# Reading an antibody interface with a DUF433 protein, variant by variant

The starting design was an antibody Fv, a pair of heavy and light variable domains, modelled against a bacterial DUF433 domain-containing protein. Every structure and binding outcome here was computed, and none was measured.

Target sequence: MEEMKTNRDDYGPAVATQYAYIAQADGVRGGHAIIAGTRIGVHDVIGLLQNGETVDSVVTQSFPNLTRAQVYECLAYYEDHRGEIDVLVARQMSRETV

Starting design: VH: QVQLQESGPGLVKPSETLSLTCTVSGGSIGSSNHLWGWIRQPPGKGLEWIGSIYYGGRTSYNPSLKSRVTISVDTSKNQFSLKMNSMTAADTAVYYCARIDLKGFYSPDPGDGGPTDYWGQGTLVTVSS VL: QSALTQPPSVSGAPGQRVAISCTGSSAKIGEDLGVHWYQQLPRTAPKLLIYGDKNRASGVPDRFSGSQSGTSASLVITGLQPEDEADYFCQSYGPYTKRLVFGTGTKVTVL

Predicted complex (target, then binder):
């Protein structure tokens, strides 16, 4: 793959994963795992759940255009990629709270 | 075109409660793609976010203000409101209501969610005896 | 609570270029989340200028541009005009805490 530029608007097509709703796309959310067709990172959803939300509150109050299936698949992805997602959650939480 | 307008008293005595209302026109407050926020600016100083509400009732507050702030929504009147207890001279500021646009989160297109795309005119609230 | 760091002021002559930095948020990696920019003319409410780092809001002239690189976001005004004299604020949105964080503000002076 070609070296990524730092320009966030220079993005490529989404690359499918083994998960129905999880994709990655250059220039979208830093190229990290996202819910396909959105700019919502798996780590965005996992961070909400770790910060005391439930699956229900995520889909009714925080990201109401998401489905429960999309959120459950973020949890499945997380179980397979804990180290990756934990780093992203910690970085983002530190930035939001400092 | 969406418009927001603050209303409420311009003068509040120390220790009393500020109560402001924002009336939304030209669009519905009952939108899944938006948050409704309060932001203040002391004279000659920067902008401070106070809190936001989703029309379903979920609130988020600035931690430094959380203990004395309540934001509520009345969808039937297309309005949302701010109450801030225990006002002091340090709370003298222009208070803005605003809309926060979350649509950018739901599309791969460039532009992230969370800009404040519409602002009210602002109302000066002075805390003085 | 926390604020994004901006220089207190910048200045330029008409026709020149000025740049305003914004640090302490999503700029750490440069790809995570966008930064939004507001113009506040004297005695007026702020107005959305740039969203998601570089996307101009409706009616904003193309002499205003934004970018994110490395550890910071930047707003650039080229062809500086007298009406550009205003305060400029950056802003981020935190999806975990649902907090808005504004920058400290930069006064642009046209000489």
């Amino acid at each position: 793959m070609e070296e990524m530029k730092t320009n966030r608007d220079d993005y490529g097509p989404a690359v499918a994963t083994q998960y129905a709703y999880i994709a990655q796309a250059d220039g979208v959310r830093g190229g990290h795992a996202i819910i396909a067709g959105t700019r919502i990172g798996v780590h965005d959803v996992i961070g909400l759940l770790q910060n005391g939300e439930t699956v229900d509150s995520v889909v009714t109050q925080s990201f109401p255009n998401l489905t429960r299936a999309q959120v459950y698949e973020c949890l499945a992805y997380y179980e397979d990629h804990r180290g990756e997602i934990d780093v992203l959650v910690a970085r983002q939480m530190s930035r939001e709270t400092v | 075109q969406v418009q927001l307008q603050e209303s409420g008293p311009g003068l509040v005595k120390p220790s009393e409660t500020l109560s402001l209302t924002c009336t939304v026109s030209g669009g519905s407050i009952g939108s899944s793609n938006h948050l409704w926020g309060w932001i203040r600016q002391p004279p000659g100083k920067g902008l401070e976010w106070i809190g936001s509400i989703y029309y379903g009732g979920r609130t988020s507050y600035n931690p430094s203000l959380k203990s004395r702030v309540t934001i509520s929504v009345d969808t039937s009147k297309n309005q949302f409101s701010l109450k801030m207890n225990s006002m002091t001279a340090a709370d003298t500021a222009v208070y803005y209501c605003a809309r926060i646009d979350l649509k950018g989160f739901y599309s791969p297109d460039p532009g992230d969610g969370g800009p404040t795309d519409y602002w009210g005119q602002g109302t000066l609230v002075t805390v003085s005896s | 609570q926390s604020a994004l760091t901006q220089p207190p002021s910048v200045s330029g002559a008409p026709g020149q270029r000025v740049a305003i930095s914004c640090t302490g948020s999503s700029a750490k990696i440069g790809e995570d989340l966008g930064v939004h920019w507001y113009q506040q003319l004297p005695r007026t409410a702020p107005k959305l200028l740039i969203y998601g780092d570089k996307n101009r809001a409706s009616g904003v002239p193309d002499r205003f541009s934004g970018s994110q690189s490395g550890t910071s976001a930047s707003l650039v005004i080229t062809g500086l005009q007298p009406e550009d004299e205003a305060d400029y604020f950056c802003q981020s949105y935190g999806p975990y805490t649902k907090r808005l964080v504004f920058g400290t503000g930069t006064k642009v002076t046209v000489l």

Binder residues carry H: or L: for the heavy or light chain, and target residues have no prefix. Numbering runs sequentially along each chain and follows no antibody scheme.

In CDR-L3, L:Tyr96 lay against the target's helical residues Asp44, Gly47, Val89, Gln92, Met93 and Glu96, and hydrogen-bonded to the His43 backbone. Its backbone also bonded to Glu96, as did neighbouring L:Thr97. From CDR-H3, H:Phe105 and H:Tyr106 met Phe63, while H:Tyr54 rested on Gln61. Salt bridges joined H:Arg58 and L:Lys98 to Glu53, and L:Asp32 to Arg95.

Each variant was built on, and compared with, the best design so far, called the template.

## Variant 1

With H:G111V, L:D32S, L:N55F and L:Y96N in place, the binder was predicted to fall far short of the template. It could not be placed reliably on the target. H:Gly111 and L:Asn55 had made no lasting contact, but serine removed the charge that paired with Arg95, and asparagine was too small to cover the tyrosine's helical patch. Either loss could have contributed.

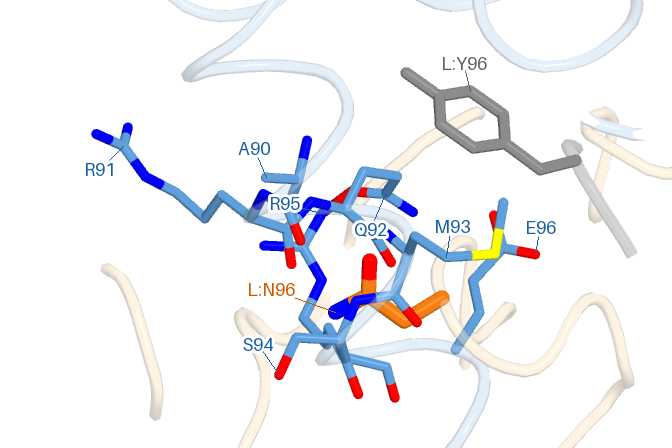
L:Y96N overlaid on the template's pose near Gln92, Met93 and Glu96, with the old side chain gray, the new one orange and target residues blue. The close-ups each come from a single predicted structure, whose polar contacts are dashed; the description keeps to bonds found in a majority of the models.

## Variant 2

Modelled with the target, the variant carrying H:F105D, H:Y106G and L:Y96R appeared to be a far weaker binder. No dependable pose emerged. Both heavy-chain rings beside Phe63 were gone, and a flexible, charged arginine replaced the ring against Val89 and Met93. Stripping nonpolar surface from both patches was a plausible cause.

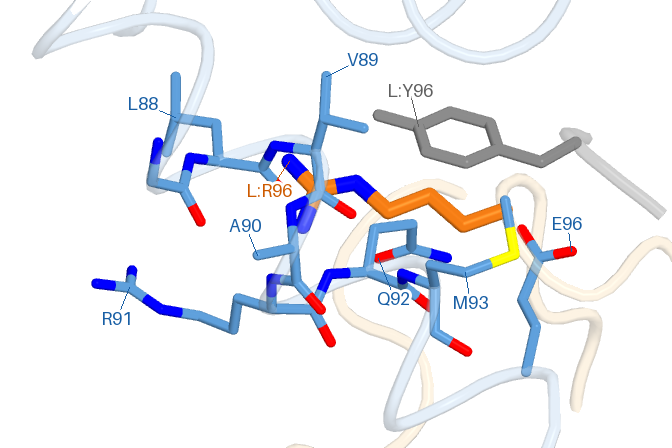
L:Y96R overlaid on the template's pose beside Val89, Gln92, Met93 and Glu96.

## Variant 3

H:Y106Q, L:L33F and L:Y96R made predicted binding much weaker, again leaving the pose uncertain. L:Leu33 had only grazed Gln92 and Arg95, whereas the tyrosines had supported the Phe63 loop and the helical patch. Keeping H:Phe105 this time was not enough to offset the changes.

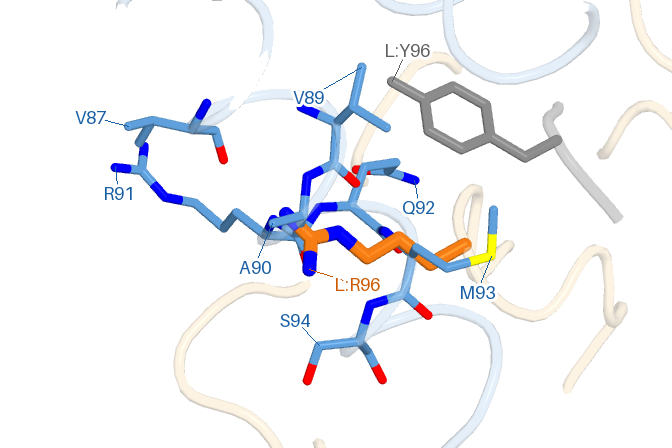
L:Y96R superimposed on the template's pose near Val89, Gln92 and Met93.

## Variant 4

The combination of H:S107G, L:S26F and L:G30Y was computed to reduce affinity sharply. None of the old residues had a persistent contact. Afterwards L:Tyr30 leaned on Arg95, L:Phe26 brushed it, and H:Gly107 came close to Arg8. The pose also moved, so the bulky additions to CDR-L1 may have gained contact at the expense of the overall fit.

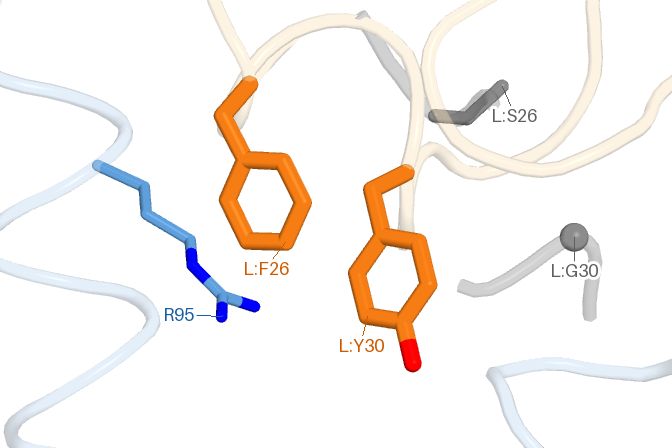
L:G30Y and L:S26F near Arg95, with the old binder overlaid on the new pose.

## Variant 5

Against the target, the form with H:F105L, L:E31D, L:K54S and L:Y96F was predicted to perform far worse than the template. Its placement was unreliable. L:Glu31 and L:Lys54 had been marginal contacts, near Arg29 and Asn7 respectively. Leucine removed a ring beside Phe63, and L:Phe96 lacked the hydroxyl needed to bond to His43. Even fairly conservative changes could add up badly.

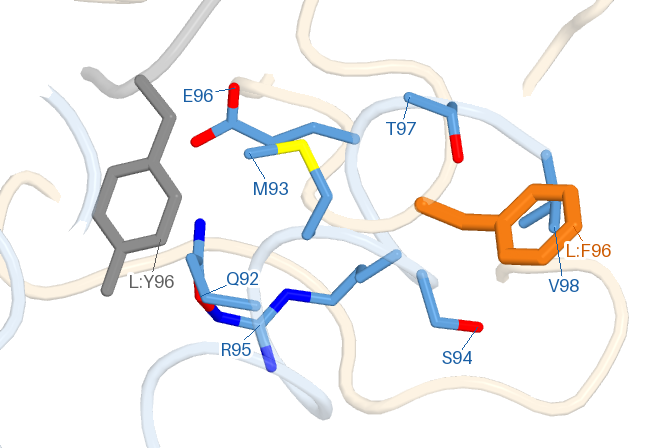
L:Y96F overlaid on the template's pose near Gln92, Met93 and Glu96.

## Variant 6

With H:F105L alone, the binder was predicted to outperform the template by a wide margin. The leucine lost the old contact with Phe63 and made no stable replacement. Instead the pose shifted: H:Leu102 reached Pro64, and L:Glu31 gained a backbone hydrogen bond to Arg29 and a salt bridge with Arg91, while L:Ser2 let go of Val98.

The benefit probably came from this reseating, and the same substitution evidently could not explain variant 5 on its own. This became the template.

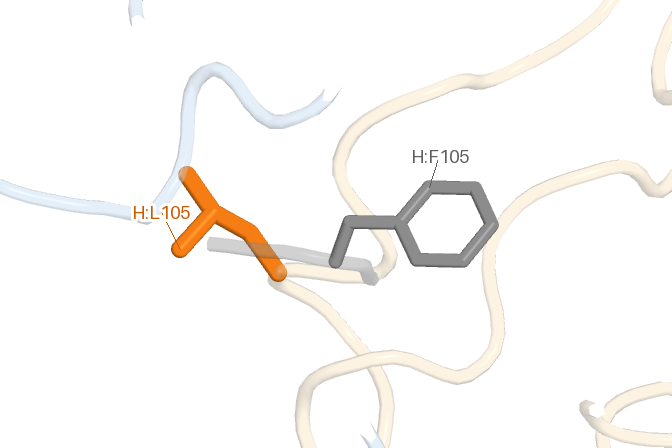
H:F105L with the old binder overlaid on the new pose, and no target residue near enough to draw.

## Variant 7

The L:G94H variant, modelled in complex, looked like a much weaker binder and had no trustworthy pose. The glycine had only skimmed Glu96, so lost contact hardly explained the result. More likely, CDR-L3 needed glycine's small size or backbone freedom to present the residues that followed.

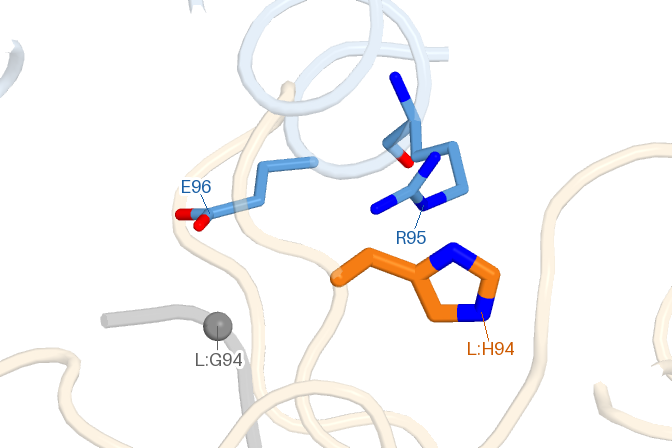
L:G94H overlaid on the template's pose beside Arg95 and Glu96.

## Variant 8

H:P115Y, L:G30A, L:P95V and L:T97S made predicted binding stronger. Where proline had touched the target only lightly, L:Val95 settled against Asp44 and Phe63 and bonded to Glu96 through its backbone, which, unlike proline's, has an amide hydrogen to donate. L:Ser97 kept the hydrogen bonds to Glu96 but lost threonine's packing. L:Ala30 formed a backbone bond with the target's Gly30, and position H:115 stayed out of contact.

Elsewhere, H:Ser32 and H:Asn33 gained bonds to Asn65, while L:Asp32 and L:Asp53 released Arg39. Valine offered an appealing explanation, but was never tested alone. All four substitutions entered the template.

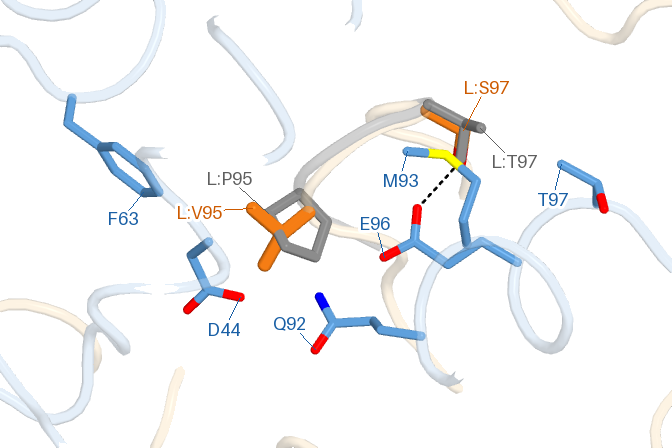
L:P95V and L:T97S among Asp44, Phe63, Gln92, Met93 and Glu96.

## Variant 9

Together, H:L105F, H:D109P and L:Y96F were predicted to be roughly affinity-neutral. In the template, H:Leu105 now lay against Ile40 and Phe63 with a backbone bond to Arg39; phenylalanine kept the packing but not the bond. L:Phe96 covered much of the tyrosine's patch without bonding to His43.

H:Pro109 met Arg8, and H:Tyr54 and H:Tyr106 gained bonds to the target backbone, while the CDR-H1 bonds to Asn65 disappeared. Gains and losses may have cancelled, and the template stayed.

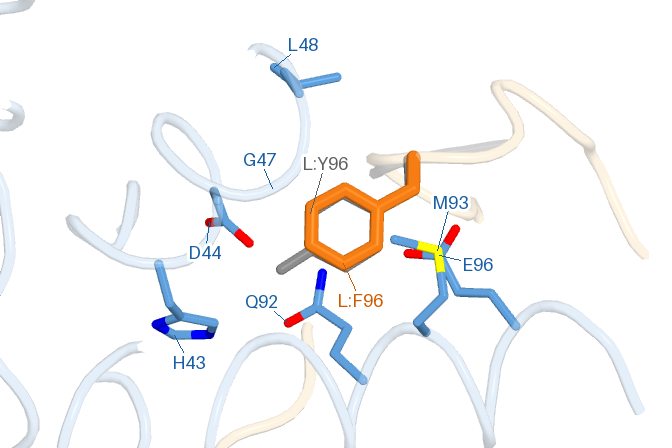
L:Y96F among His43, Asp44, Gly47, Leu48, Gln92, Met93 and Glu96.

## Variant 10

Against the target, the form with H:R58L, H:L105F and L:S97T was predicted to do better than the template. H:Leu58 stayed against Gln61 but gave up the Glu53 salt bridge and a backbone bond to Gln61. The restored H:Phe105 and L:Thr97 kept the contacts of the residues they replaced. H:Tyr106 gained a bond to the Asn65 backbone, and L:Glu31 lost its links to His32 and Arg95.

The contacts did not clearly explain the gain, though they suggested that the lost salt bridges were dispensable. This became the template.

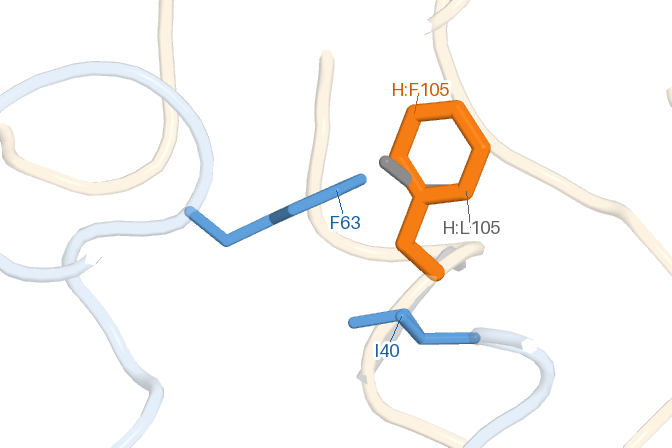
H:L105F beside Ile40 and Phe63.

## Variant 11

With H:P108L in place, the binder was predicted to roughly match the template. Proline had rested on Gly37. Leucine extended that contact to Val28 and added backbone hydrogen bonds to Gly37 and Arg39. The extra contacts brought no clear benefit, perhaps because the loop lost proline's rigidity, and the proline was retained.

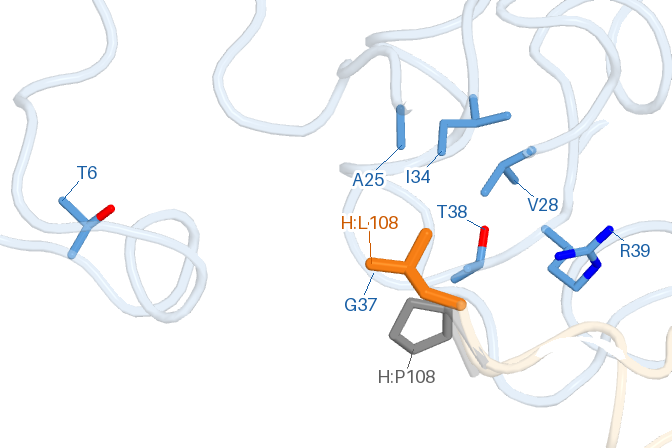
H:P108L near Val28, Gly37, Thr38 and Arg39.

## Variant 12

In the modelled complex, the H:F105M variant seemed about as strong a binder as the template. Methionine preserved the packing against Ile40 and Phe63 and the backbone bond to Arg39, while L:Glu31 regained His32 and Arg95. In this pose, a sizeable nonpolar side chain apparently sufficed, with or without a ring. The template was unchanged.

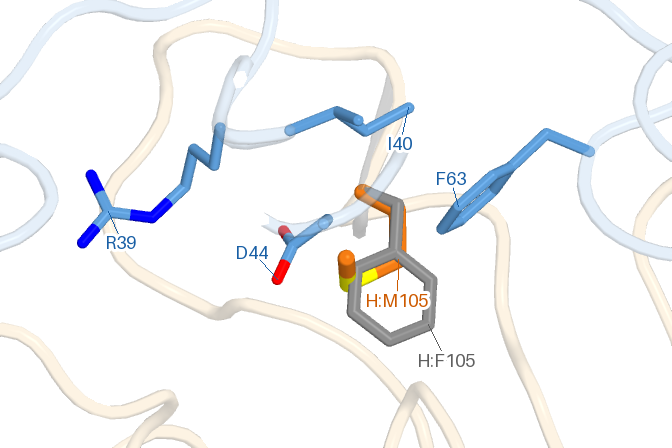
H:F105M beside Arg39, Ile40, Asp44 and Phe63.

## Variant 13

H:Y54N, H:L58H, H:P108W and L:Y96T made computed binding far weaker. H:Trp108 spread across a patch including Val28, Ile34 and Thr38, and H:His58 added a hydrogen bond to Gln61. However, H:Asn54 lost the tyrosine's hold on Gln61 and Pro64. L:Thr96 found Asn51 and bonded to Gln92, but no longer reached His43, Asp44, Leu48 or Val89. The new contacts seemingly could not make up for shrinking both tyrosines.

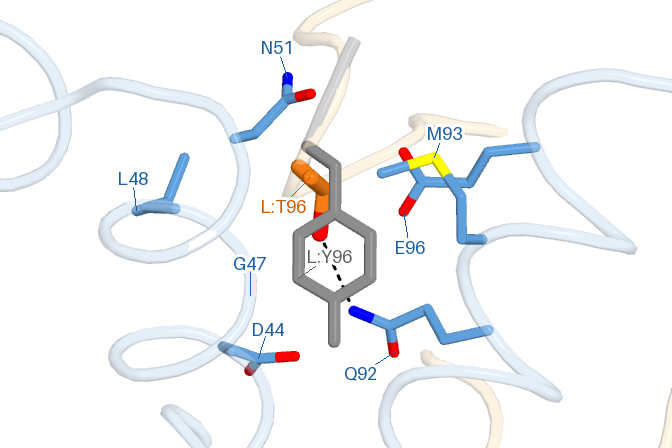
L:Y96T among Gly47, Asn51, Gln92, Met93 and Glu96.

## Variant 14

The set of H:F105L, H:S107T, H:G111L and L:Y96R was predicted to be strongly affinity-reducing. No convincing pose was found. Leucine at H:105 had been accommodated before, and H:Ser107 and H:Gly111 had only brushed the Arg39 region. Arginine in place of L:Tyr96 was the likeliest cause, as in variants 2 and 3, although altered CDR-H3 geometry could also have mattered.

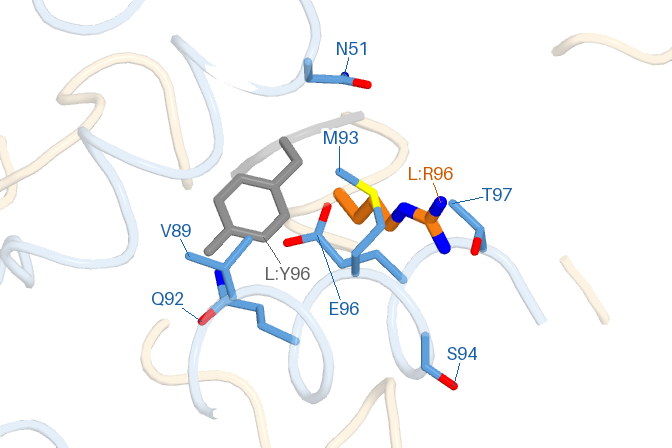
L:Y96R overlaid on the template's pose near Asn51, Val89, Gln92, Met93 and Glu96.

## Variant 15

Against the target, the form with H:G104F, H:P108V and L:Y96F was expected to perform worse than the template. H:Phe104 found no lasting partner, while H:Val108 touched Thr38 and Arg39 as well as Gly37. L:Phe96 retained most of the tyrosine's packing but lost His43. H:Asp112 also lost its Arg39 salt bridge, although L:Glu31 gained one with Arg95. Given variant 9, the missing hydroxyl may not have been the whole explanation.

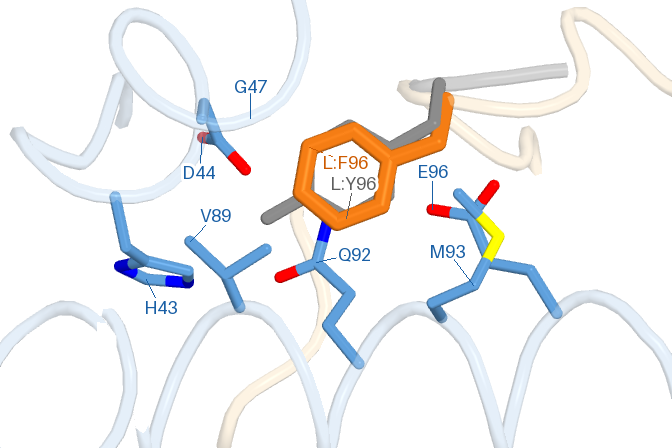
L:Y96F beside His43, Asp44, Gly47, Val89, Met93 and Glu96.

## Variant 16

With H:P108S, L:G94N and L:V95R in place, the binder was predicted to trail the template badly. Its pose was unresolved. Serine replaced the proline at Gly37, and a long, charged side chain replaced the compact valine against Asp44 and Phe63. Losing L:Gly94 was a particular suspect, since changing it alone had been so costly in variant 7.

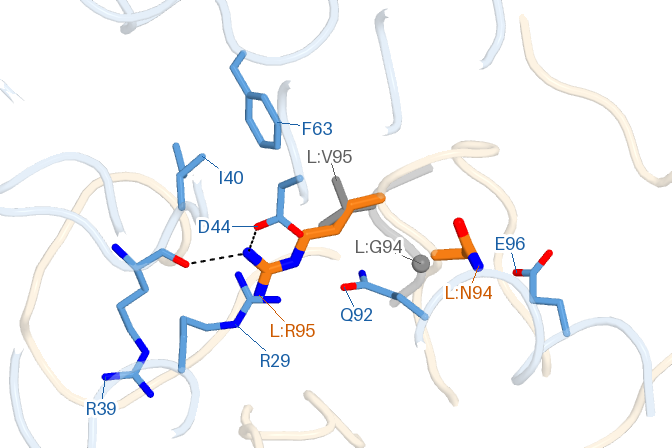
L:V95R and L:G94N overlaid on the template's pose near Asp44, Phe63, Gln92 and Glu96.

## Variant 17

Modelled with the target, the variant carrying H:Y106V, L:E31D and L:Y96H appeared to bind far more weakly. L:Asp31 gained a salt bridge with Arg95, and L:His96 preserved the His43 hydrogen bond but lost Leu48 and Met93. H:Val106 touched only Asn65, giving up Ile40, Phe63, Leu66 and the bond to the Asn65 backbone. Polar contacts apparently could not replace the lost hydrophobic coverage.

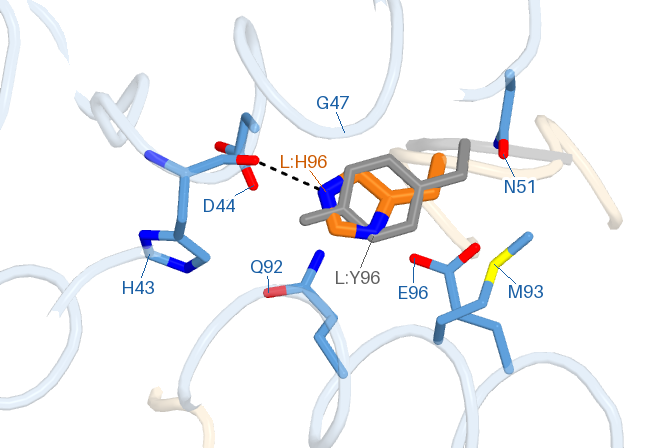
L:Y96H among His43, Asp44, Gly47, Asn51, Gln92 and Glu96.

## The final design

The best design was variant 10, with a confidently modelled interface and far stronger predicted binding than the start. It differed by H:R58L, H:P115Y, L:G30A and L:P95V. Positions H:105 and L:97 had returned to their original residues.

Final design: VH: QVQLQESGPGLVKPSETLSLTCTVSGGSIGSSNHLWGWIRQPPGKGLEWIGSIYYGGLTSYNPSLKSRVTISVDTSKNQFSLKMNSMTAADTAVYYCARIDLKGFYSPDPGDGGYTDYWGQGTLVTVSS VL: QSALTQPPSVSGAPGQRVAISCTGSSAKIAEDLGVHWYQQLPRTAPKLLIYGDKNRASGVPDRFSGSQSGTSASLVITGLQPEDEADYFCQSYGVYTKRLVFGTGTKVTVL

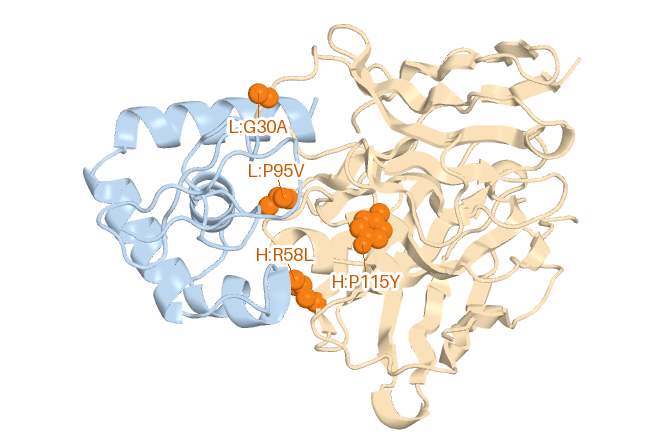
The final complex, with the target pale blue, the binder pale orange and side chains that differ from the start shown as orange spheres.

## What this target wants

The predictions favored a large aromatic residue at L:96, preferably tyrosine, covering the helical surface around Gly47, Leu48, Val89 and Met93 and bonding to His43. That position was never changed alone, but every variant with a smaller, polar or charged replacement fared far worse, and phenylalanine at best broke even. Around it, the models favored glycine at L:94, a compact valine at L:95, and threonine or serine at L:97 to bond with Glu96.

On the heavy chain, they favored nonpolar cover for Ile40 and Phe63: phenylalanine, leucine or methionine at H:105, alongside H:Tyr106. H:Tyr54 and H:Leu58 covered Gln61, and H:108 accepted proline or leucine. Polar support came from H:Ser32 and H:Asn33 at Asn65, H:Asp112 at Arg39, and L:Lys98 at Glu53.

The predictions argued against shrinking the interface tyrosines, replacing L:Gly94 or crowding CDR-L1 with large rings. Added contacts at the rim did not rescue variants that had given up this central packing.